A nanobody against a bacterial cupin domain

The target, a bacterial cupin domain-containing protein, offers a chemically mixed site. A short acidic helix lies beside proline-bearing loops and strands that carry histidines and hydrophobic side chains. A binder has to satisfy charges and backbone polar groups while covering the nonpolar surface next to them.

The target sequence is: MESFVVKRNACSHHEIFPGVHIYTAAGEAMMLSLVEFDPGAVVESHSHPHEQVGLLLEGELTFTIGDHQETVQPGDMWRIPGGVVHSAVAGDQPVKALDVFHPIREDYL

The starting nanobody is: QVQLQESGGGLVQAGGSLRLSCAVSGITFIKYNMYWYRQAPGKQRELVAIIGRRGRIEYADSAKGRFTISRDNTKNTVYLQMDNLKPEDTAVYYCNAQRLVRDYWGQGTQVTVSS

Modelled complex:
Amino acid sequence: MESFVVKRNACSHHEIFPGVHIYTAAGEAMMLSLVEFDPGAVVESHSHPHEQVGLLLEGELTFTIGDHQETVQPGDMWRIPGGVVHSAVAGDQPVKALDVFHPIREDYL
Amino acid sequence: QVQLQESGGGLVQAGGSLRLSCAVSGITFIKYNMYWYRQAPGKQRELVAIIGRRGRIEYADSAKGRFTISRDNTKNTVYLQMDNLKPEDTAVYYCNAQRLVRDYWGQGTQVTVSS
């Protein structure tokens, strides 16, 4: 029986871009990805079929989603449909964000 | 050098079947999620099916019940079995491999379904 609670040190960890770290755990249908950005770090432009929603926990993050660009503050949320190209740039302070994916991105485990 | 090579496309009458293959080289195949997409003339490319590195499968609504994705990790190959084909399935079908920041595409194979 797998644990219902996934402790921080049991999460899967990847550095997906320089200075961008993800810590992930998944249930059956949904995946949480805690994202930590060093100041100024960049998630380069990309897309995936997985729907992505999320919220900013700390710092400041500027998203480009399709042709729309917006800077988000802690408490702000995003929703990115599958297939939509997006990128993100951290401000001059460390950033923490939480993403949720459906379906599970198995390469993030 | 990474290569994704699709094959198995062609002309088929409505109601028929085709099996697409995508042979992959130049990557550690078992670490990648594999995808089939298609693009009809004048339309945006759309997802058809996903098979994840751990075997989780998802289908677009248009493919459910008619198409079956599978992978053979010993042959570094992903397949799309397409049954009960309809003229609406006419498109170029693309194989895609994705792992973290790595994203590779095949050149596509034409599937044409005549009425």

Every structure here is predicted, and every verdict on binding is computed from those structures rather than measured. Residues are numbered sequentially along each chain, not by an antibody scheme. Each variant is made from the running best and compared with it.

True or false: leucine in place of Gly55, with tyrosine in place of Val101, would boost the nanobody's predicted affinity? In CDR2, the backbone of Gly55 hydrogen-bonds to the target's Glu106, while Val101 in CDR3 rests against the target's Ile16 and Phe17. False; predicted affinity falls sharply, and the starting design remains the running best. No reliable binding arrangement emerges. Both substitutions add bulk, so crowding is plausible, but neither can be blamed individually.

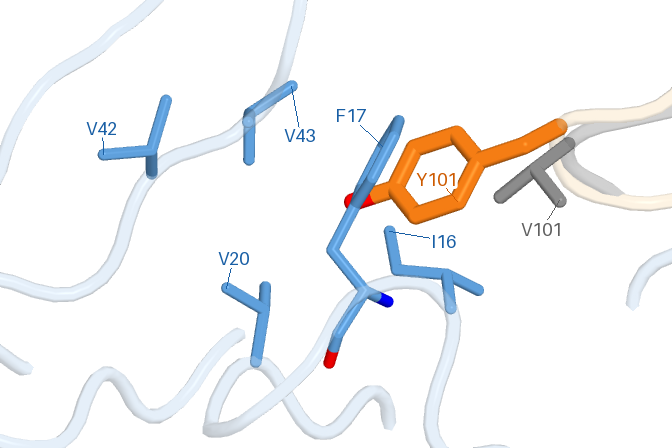
Tyrosine in place of Val101, laid onto the earlier design's pose near target Ile16 and Phe17, with the old side chain gray, the new one orange and target residues blue. Each close-up shows one of several predicted models, with close polar atoms joined by dashes; the text goes by what most predictions agree on, which may be fewer bonds.

Would you expect aspartate in place of Asn33, with serine in place of Arg53, to destabilise the complex? Asn33 in CDR1 hydrogen-bonds to the target's Asp107, and Arg53 in CDR2 lies against the target's Glu106 and bonds to it through its backbone. No, the complex is predicted to be stabilised, and both substitutions are carried forward. Asp33 hydrogen-bonds to the backbone of Glu106 and Asp107, and Ser53 keeps the backbone bond. Elsewhere, the binder's Arg99 meets Asp107, while its Gln98 loses a bond to the target's Ser47. Backbone NH groups near the start of a helix are good partners for a carboxylate, which may outweigh the like charges nearby, though this variant cannot divide the credit.

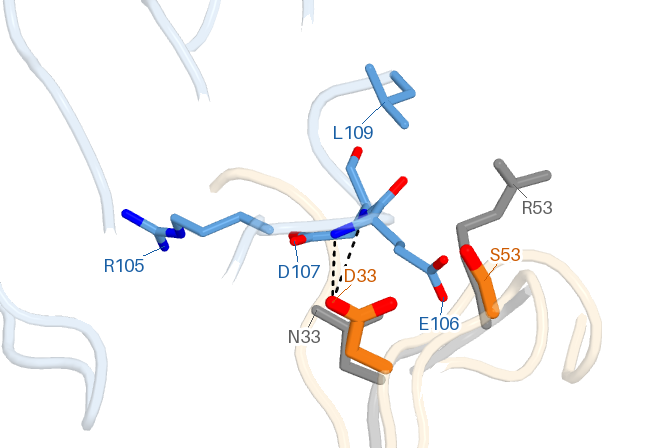
Aspartate in place of Asn33 and serine in place of Arg53, with target Arg105, Glu106, Asp107 and Leu109.

With threonine in place of Arg56, would the modelled nanobody lose grip on the target? This CDR2 arginine hydrogen-bonds to the backbone of the target's Glu28, lies along Ile104 and Glu106, and bonds to Glu106 through its own backbone. Yes, its predicted grip loosens, so arginine stays. Thr56 keeps the backbone bond and adds a side-chain bond to Glu106, but no longer reaches Glu28 or Ile104. Length and positive charge probably both count between these acidic residues.

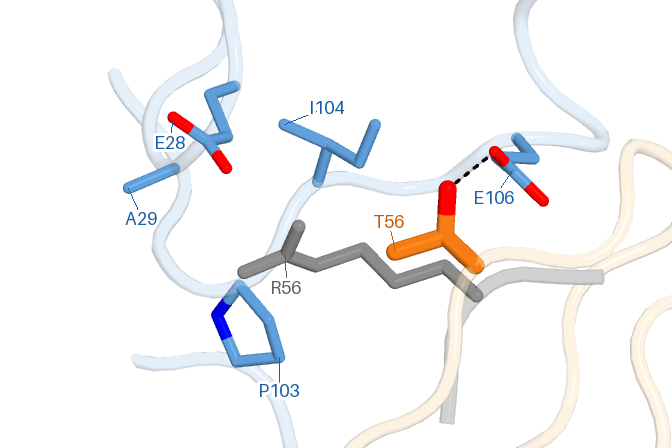
Threonine in place of Arg56, with target Glu28, Ile104 and Glu106.

How would you rate threonine in place of Val101, the binder's contact with the target's Ile16 and Phe17: helps, hurts or neutral? It is predicted to be neutral, and valine is retained. Thr101 touches the same residues. Threonine has nearly the shape of valine, and the site apparently tolerates a hydroxyl where a methyl was.

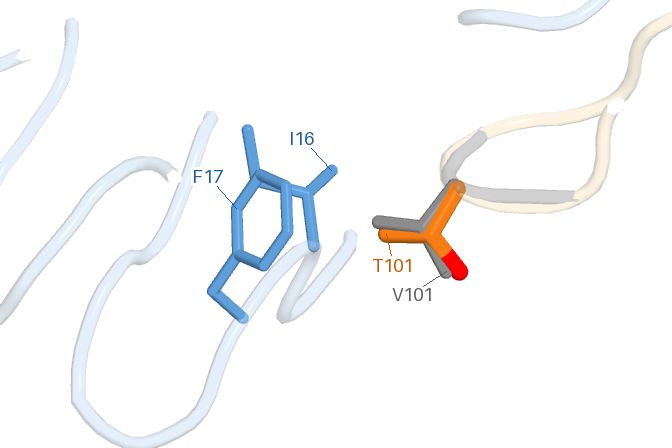
Threonine in place of Val101, with target Ile16 and Phe17.

Would leucine in place of Ile50, with asparagine in place of Leu100, disrupt modelled binding? Ile50 in CDR2 only grazes the target's Pro49, His50 and Pro103. Leu100 in CDR3 nestles against the target's His14, Ile16 and Tyr108, with its backbone bonded to Asp107. Yes, predicted binding is severely disrupted, and the pair is discarded. The nanobody can no longer be placed with any certainty. A polar amide in a largely nonpolar niche is a likely cause, but the change at position 50 may contribute.

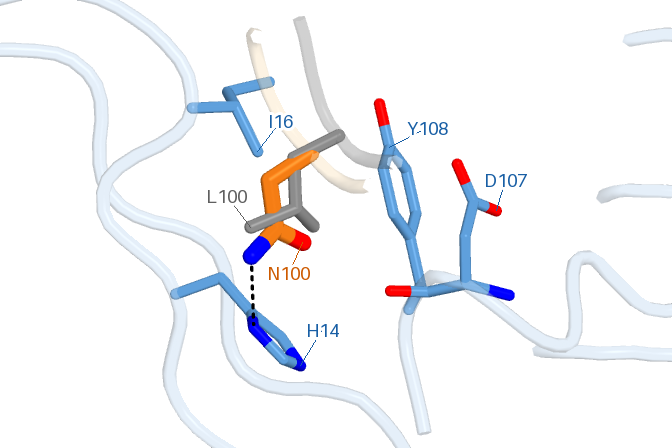
Asparagine in place of Leu100, with target His14, Ile16, Asp107 and Tyr108.

True or false: histidine in place of Asp33, which bonds to the backbone of the target's Glu106 and Asp107, would raise predicted affinity? False; it drops steeply, and aspartate stays. The prediction settles on no dependable complex. Histidine removes a like charge, but its ring is probably too bulky here and a poor substitute for a carboxylate facing backbone NH groups.

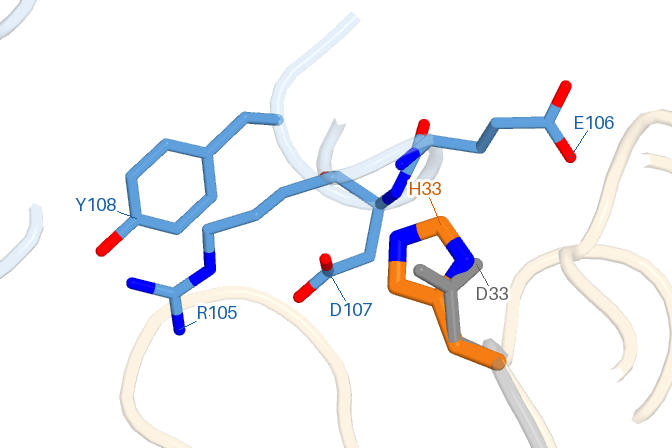
Histidine in place of Asp33, laid onto the earlier design's pose near target Arg105, Glu106, Asp107 and Tyr108.

Would you expect isoleucine in place of Leu100, which sits against the target's His14, Ile16 and Tyr108, to destabilise the complex? Yes, the modelled complex is greatly destabilised, so leucine is kept. Ile100 has the same neighbours and the same backbone bond to the target's Asp107, although the binder's Arg99 slips away from Asp107. The contacts hardly explain so large a loss. Branching nearer the backbone may strain the loop or spoil a close fit.

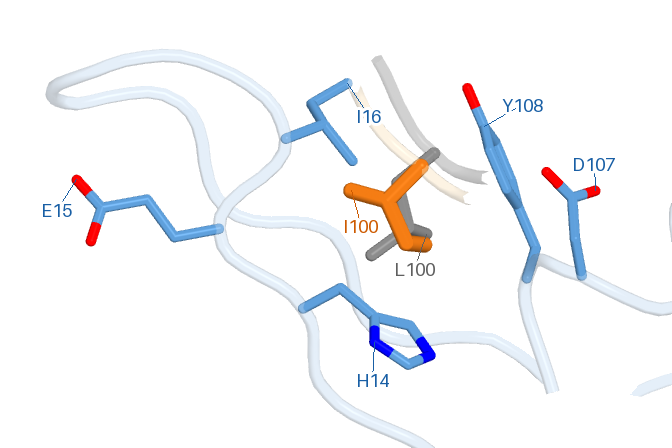
Isoleucine in place of Leu100, with target His14, Ile16, Asp107 and Tyr108.

If a variant had methionine in place of Gln98, would its modelled grip weaken? In the running best, this CDR3 glutamine merely brushes the target's Ser47, His48, Arg105 and Asp107. No, its grip is predicted to tighten, and Met98 joins the running best. Methionine settles against His48. A flexible nonpolar chain on an imidazole ring seems to use this space better than an amide with no steady hydrogen bond to the target.

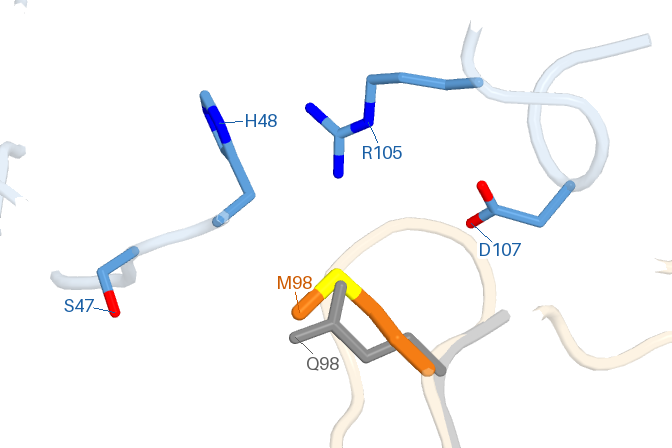
Methionine in place of Gln98, with target Ser47, His48, Arg105 and Asp107.

Does leucine in place of Tyr35, a binder residue that covers the target's Pro49 and His50, help, hurt or make no difference? It hurts badly in the prediction, and tyrosine remains. Leu35 touches Pro49 but not His50. The binder's Met98 picks up Pro49, while its Asp33 sits less closely against the target's Glu106. A broad aromatic ring probably spans this loop in a way leucine cannot.

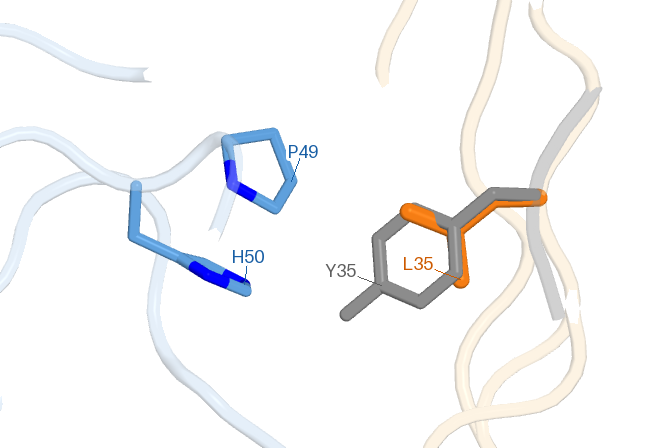
Leucine in place of Tyr35, with target Pro49 and His50.

Would tyrosine in place of Glu58, which lies against the target's Pro103 from the edge of CDR2, disrupt modelled binding? No, predicted binding is enhanced, and Tyr58 is carried forward. Its partner is still Pro103, so the gain presumably lies in the quality of the contact. Aromatic faces stack well on proline, whereas a carboxylate gains little there.

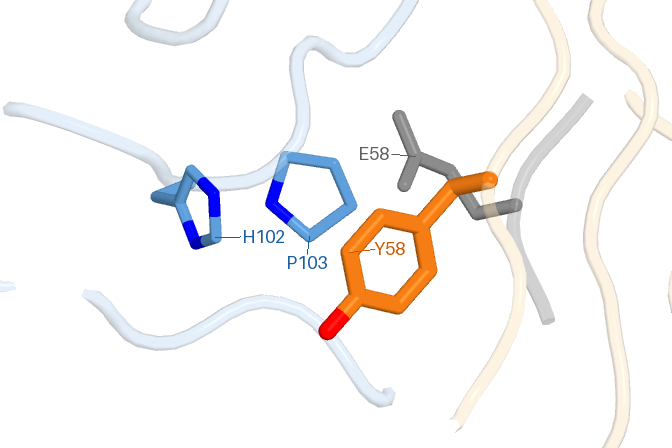
Tyrosine in place of Glu58, with target His102 and Pro103.

True or false: serine in place of Gly55, with leucine in place of Tyr58, would increase predicted affinity? The glycine's backbone bonds to the target's Glu106, and the tyrosine leans on the target's Pro103. False; predicted affinity goes down, and neither substitution is kept. Ser55 and Leu58 preserve those contacts, which leaves the loss unexplained. The loop may prefer glycine's flexibility, the proline may prefer a ring, or both.

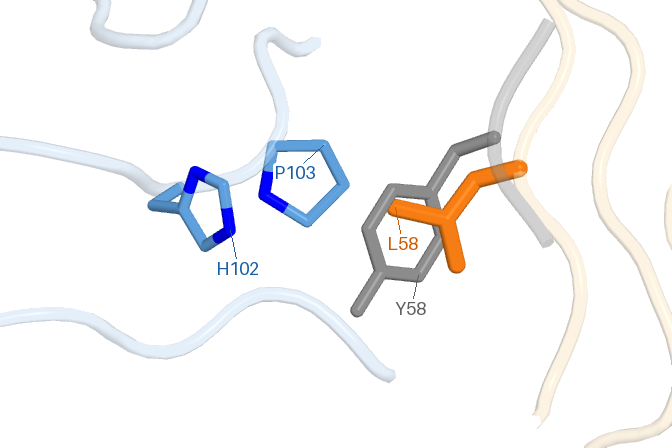
Leucine in place of Tyr58, with target His102 and Pro103.

Would you expect lysine in place of Asp33, whose charge sits close to the target's acidic Glu106 and Asp107, to destabilise the complex? Yes, predicted stability collapses, and the running best stands. No trustworthy docked structure is found. Opposite charges look attractive, but the aspartate bonds to backbone, and a long lysine cannot accept hydrogen bonds from NH groups.

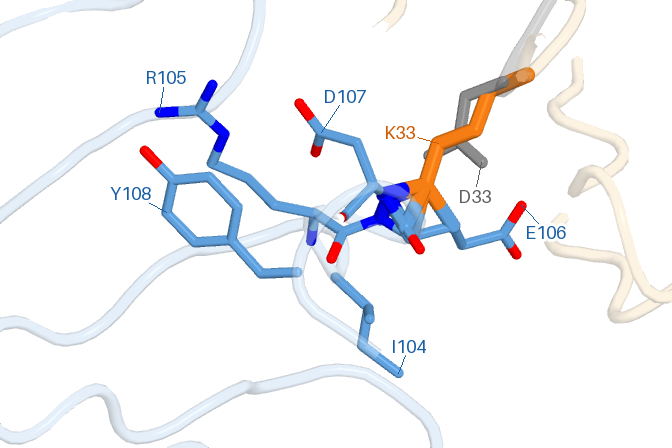
Lysine in place of Asp33, with target Arg105, Glu106, Asp107 and Tyr108.

With asparagine back in place of Asp33, the partner of the target's Glu106 and Asp107 backbone, would the modelled nanobody lose grip? Yes, its predicted grip loosens greatly, so aspartate stays. Asn33 bonds to the backbone and side chain of Asp107 but loses Glu106. The binder's Arg99 leaves Asp107, and its Leu100 gains a backbone bond to the target's Arg105. Since the shape hardly changes, this single substitution suggests that the carboxylate itself matters, whatever Ser53 contributes.

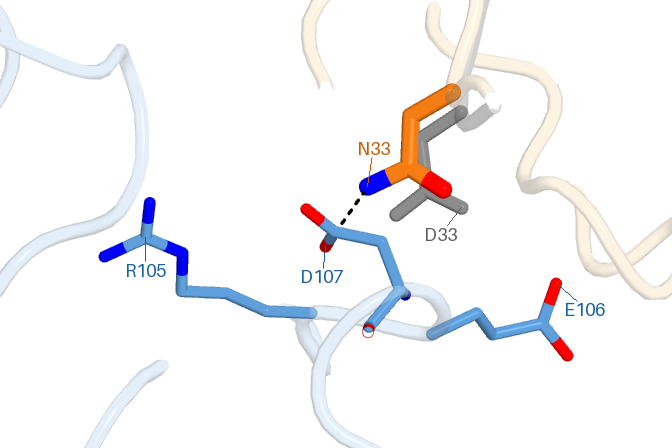
Asparagine in place of Asp33, with target Arg105, Glu106 and Asp107.

How does glycine in place of Asp33 rate, with the same bonds to the target's Glu106 and Asp107 at stake: helpful, harmful or neutral? It is predicted to be harmful, and is set aside. Gly33 makes no lasting contact with the target. The binder's Arg54 and Leu100 gain bonds to the target's Leu109 and Arg105 respectively, while Arg99 loses Asp107 and Val101 loses Ile16. The missing carboxylate probably accounts for the decline, but the contacts do not clearly show why glycine costs less than asparagine.

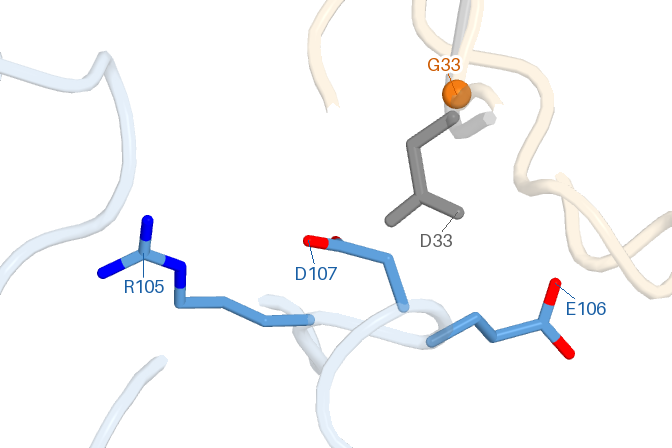
Glycine in place of Asp33, with target Arg105, Glu106 and Asp107.

Would isoleucine in place of Thr28, with tyrosine in place of Arg99, disrupt modelled binding? Thr28 in CDR1 has no regular partner on the target, and Arg99 in CDR3 rests on the target's Asp107. No, predicted binding looks undisturbed, and the running best is unchanged. Ile28 also stays clear of the target and Tyr99 still touches Asp107, although the binder's Met98 loses the target's His48. Position 99 may not need a positive charge, but the substitutions could also offset each other.

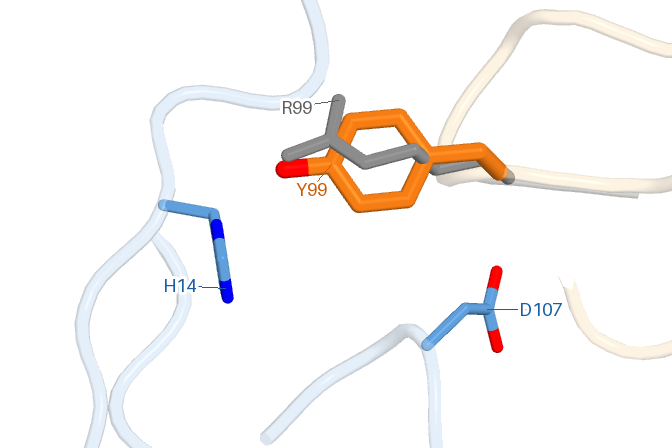
Tyrosine in place of Arg99, with target His14 and Asp107.

True or false: lysine in place of Gly52, a CDR2 residue just within reach of the target's Glu106, would boost predicted affinity? False; it falls drastically, and glycine is kept. The variant yields no convincing bound structure. There is probably no room for a long side chain where this loop approaches the target, whatever its charge.

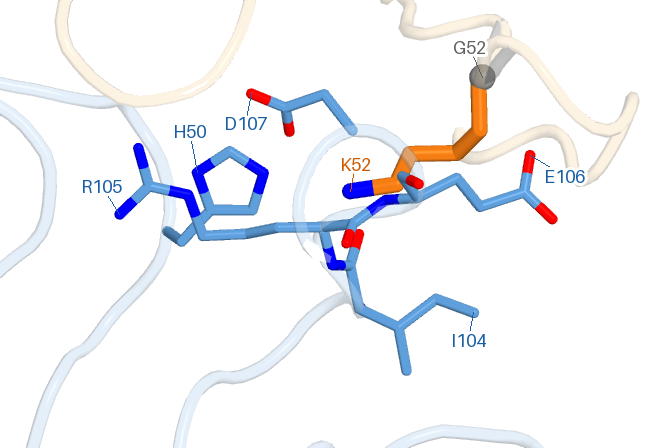
Lysine in place of Gly52, laid onto the earlier design's pose near target His50, Arg105, Glu106 and Asp107.

The best design overall carries Asp33, Ser53, Tyr58 and Met98. It is predicted to bind far better than the starting nanobody, and its interface is modelled with confidence.

Its sequence is: QVQLQESGGGLVQAGGSLRLSCAVSGITFIKYDMYWYRQAPGKQRELVAIIGSRGRIYYADSAKGRFTISRDNTKNTVYLQMDNLKPEDTAVYYCNAMRLVRDYWGQGTQVTVSS

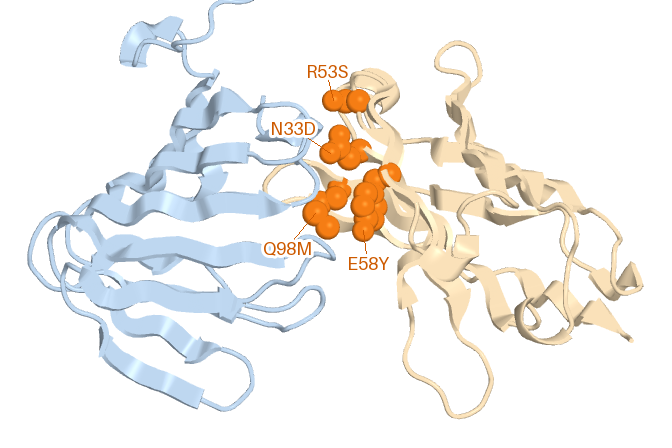
The whole final complex, with the target pale blue, the binder pale orange and the side chains that differ from the start as orange spheres.

At the target's acidic helix, the predictions favor backbone recognition over simple charge matching. They prefer aspartate at binder position 33, bonded to the backbone of Glu106 and Asp107, while the binder's backbone from 53 to 56 holds Glu106. Arg56 supplies the reach to cover the target's Ile104 and form a salt bridge with Glu28.

Around that polar centre, they favor well-fitted aromatic and nonpolar side chains: Tyr35 over the target's Pro49 and His50, Tyr58 on Pro103, Met98 on His48, and Leu100 among His14, Ile16 and Tyr108. Valine and threonine serve about equally at position 101, beside the target's Ile16 and Phe17. The predictions argue against histidine, lysine, asparagine or glycine at 33, leucine at 35, lysine at 52, threonine at 56 and even isoleucine at 100. Keeping Gly55 is the cautious choice, although its replacements appear only alongside other substitutions.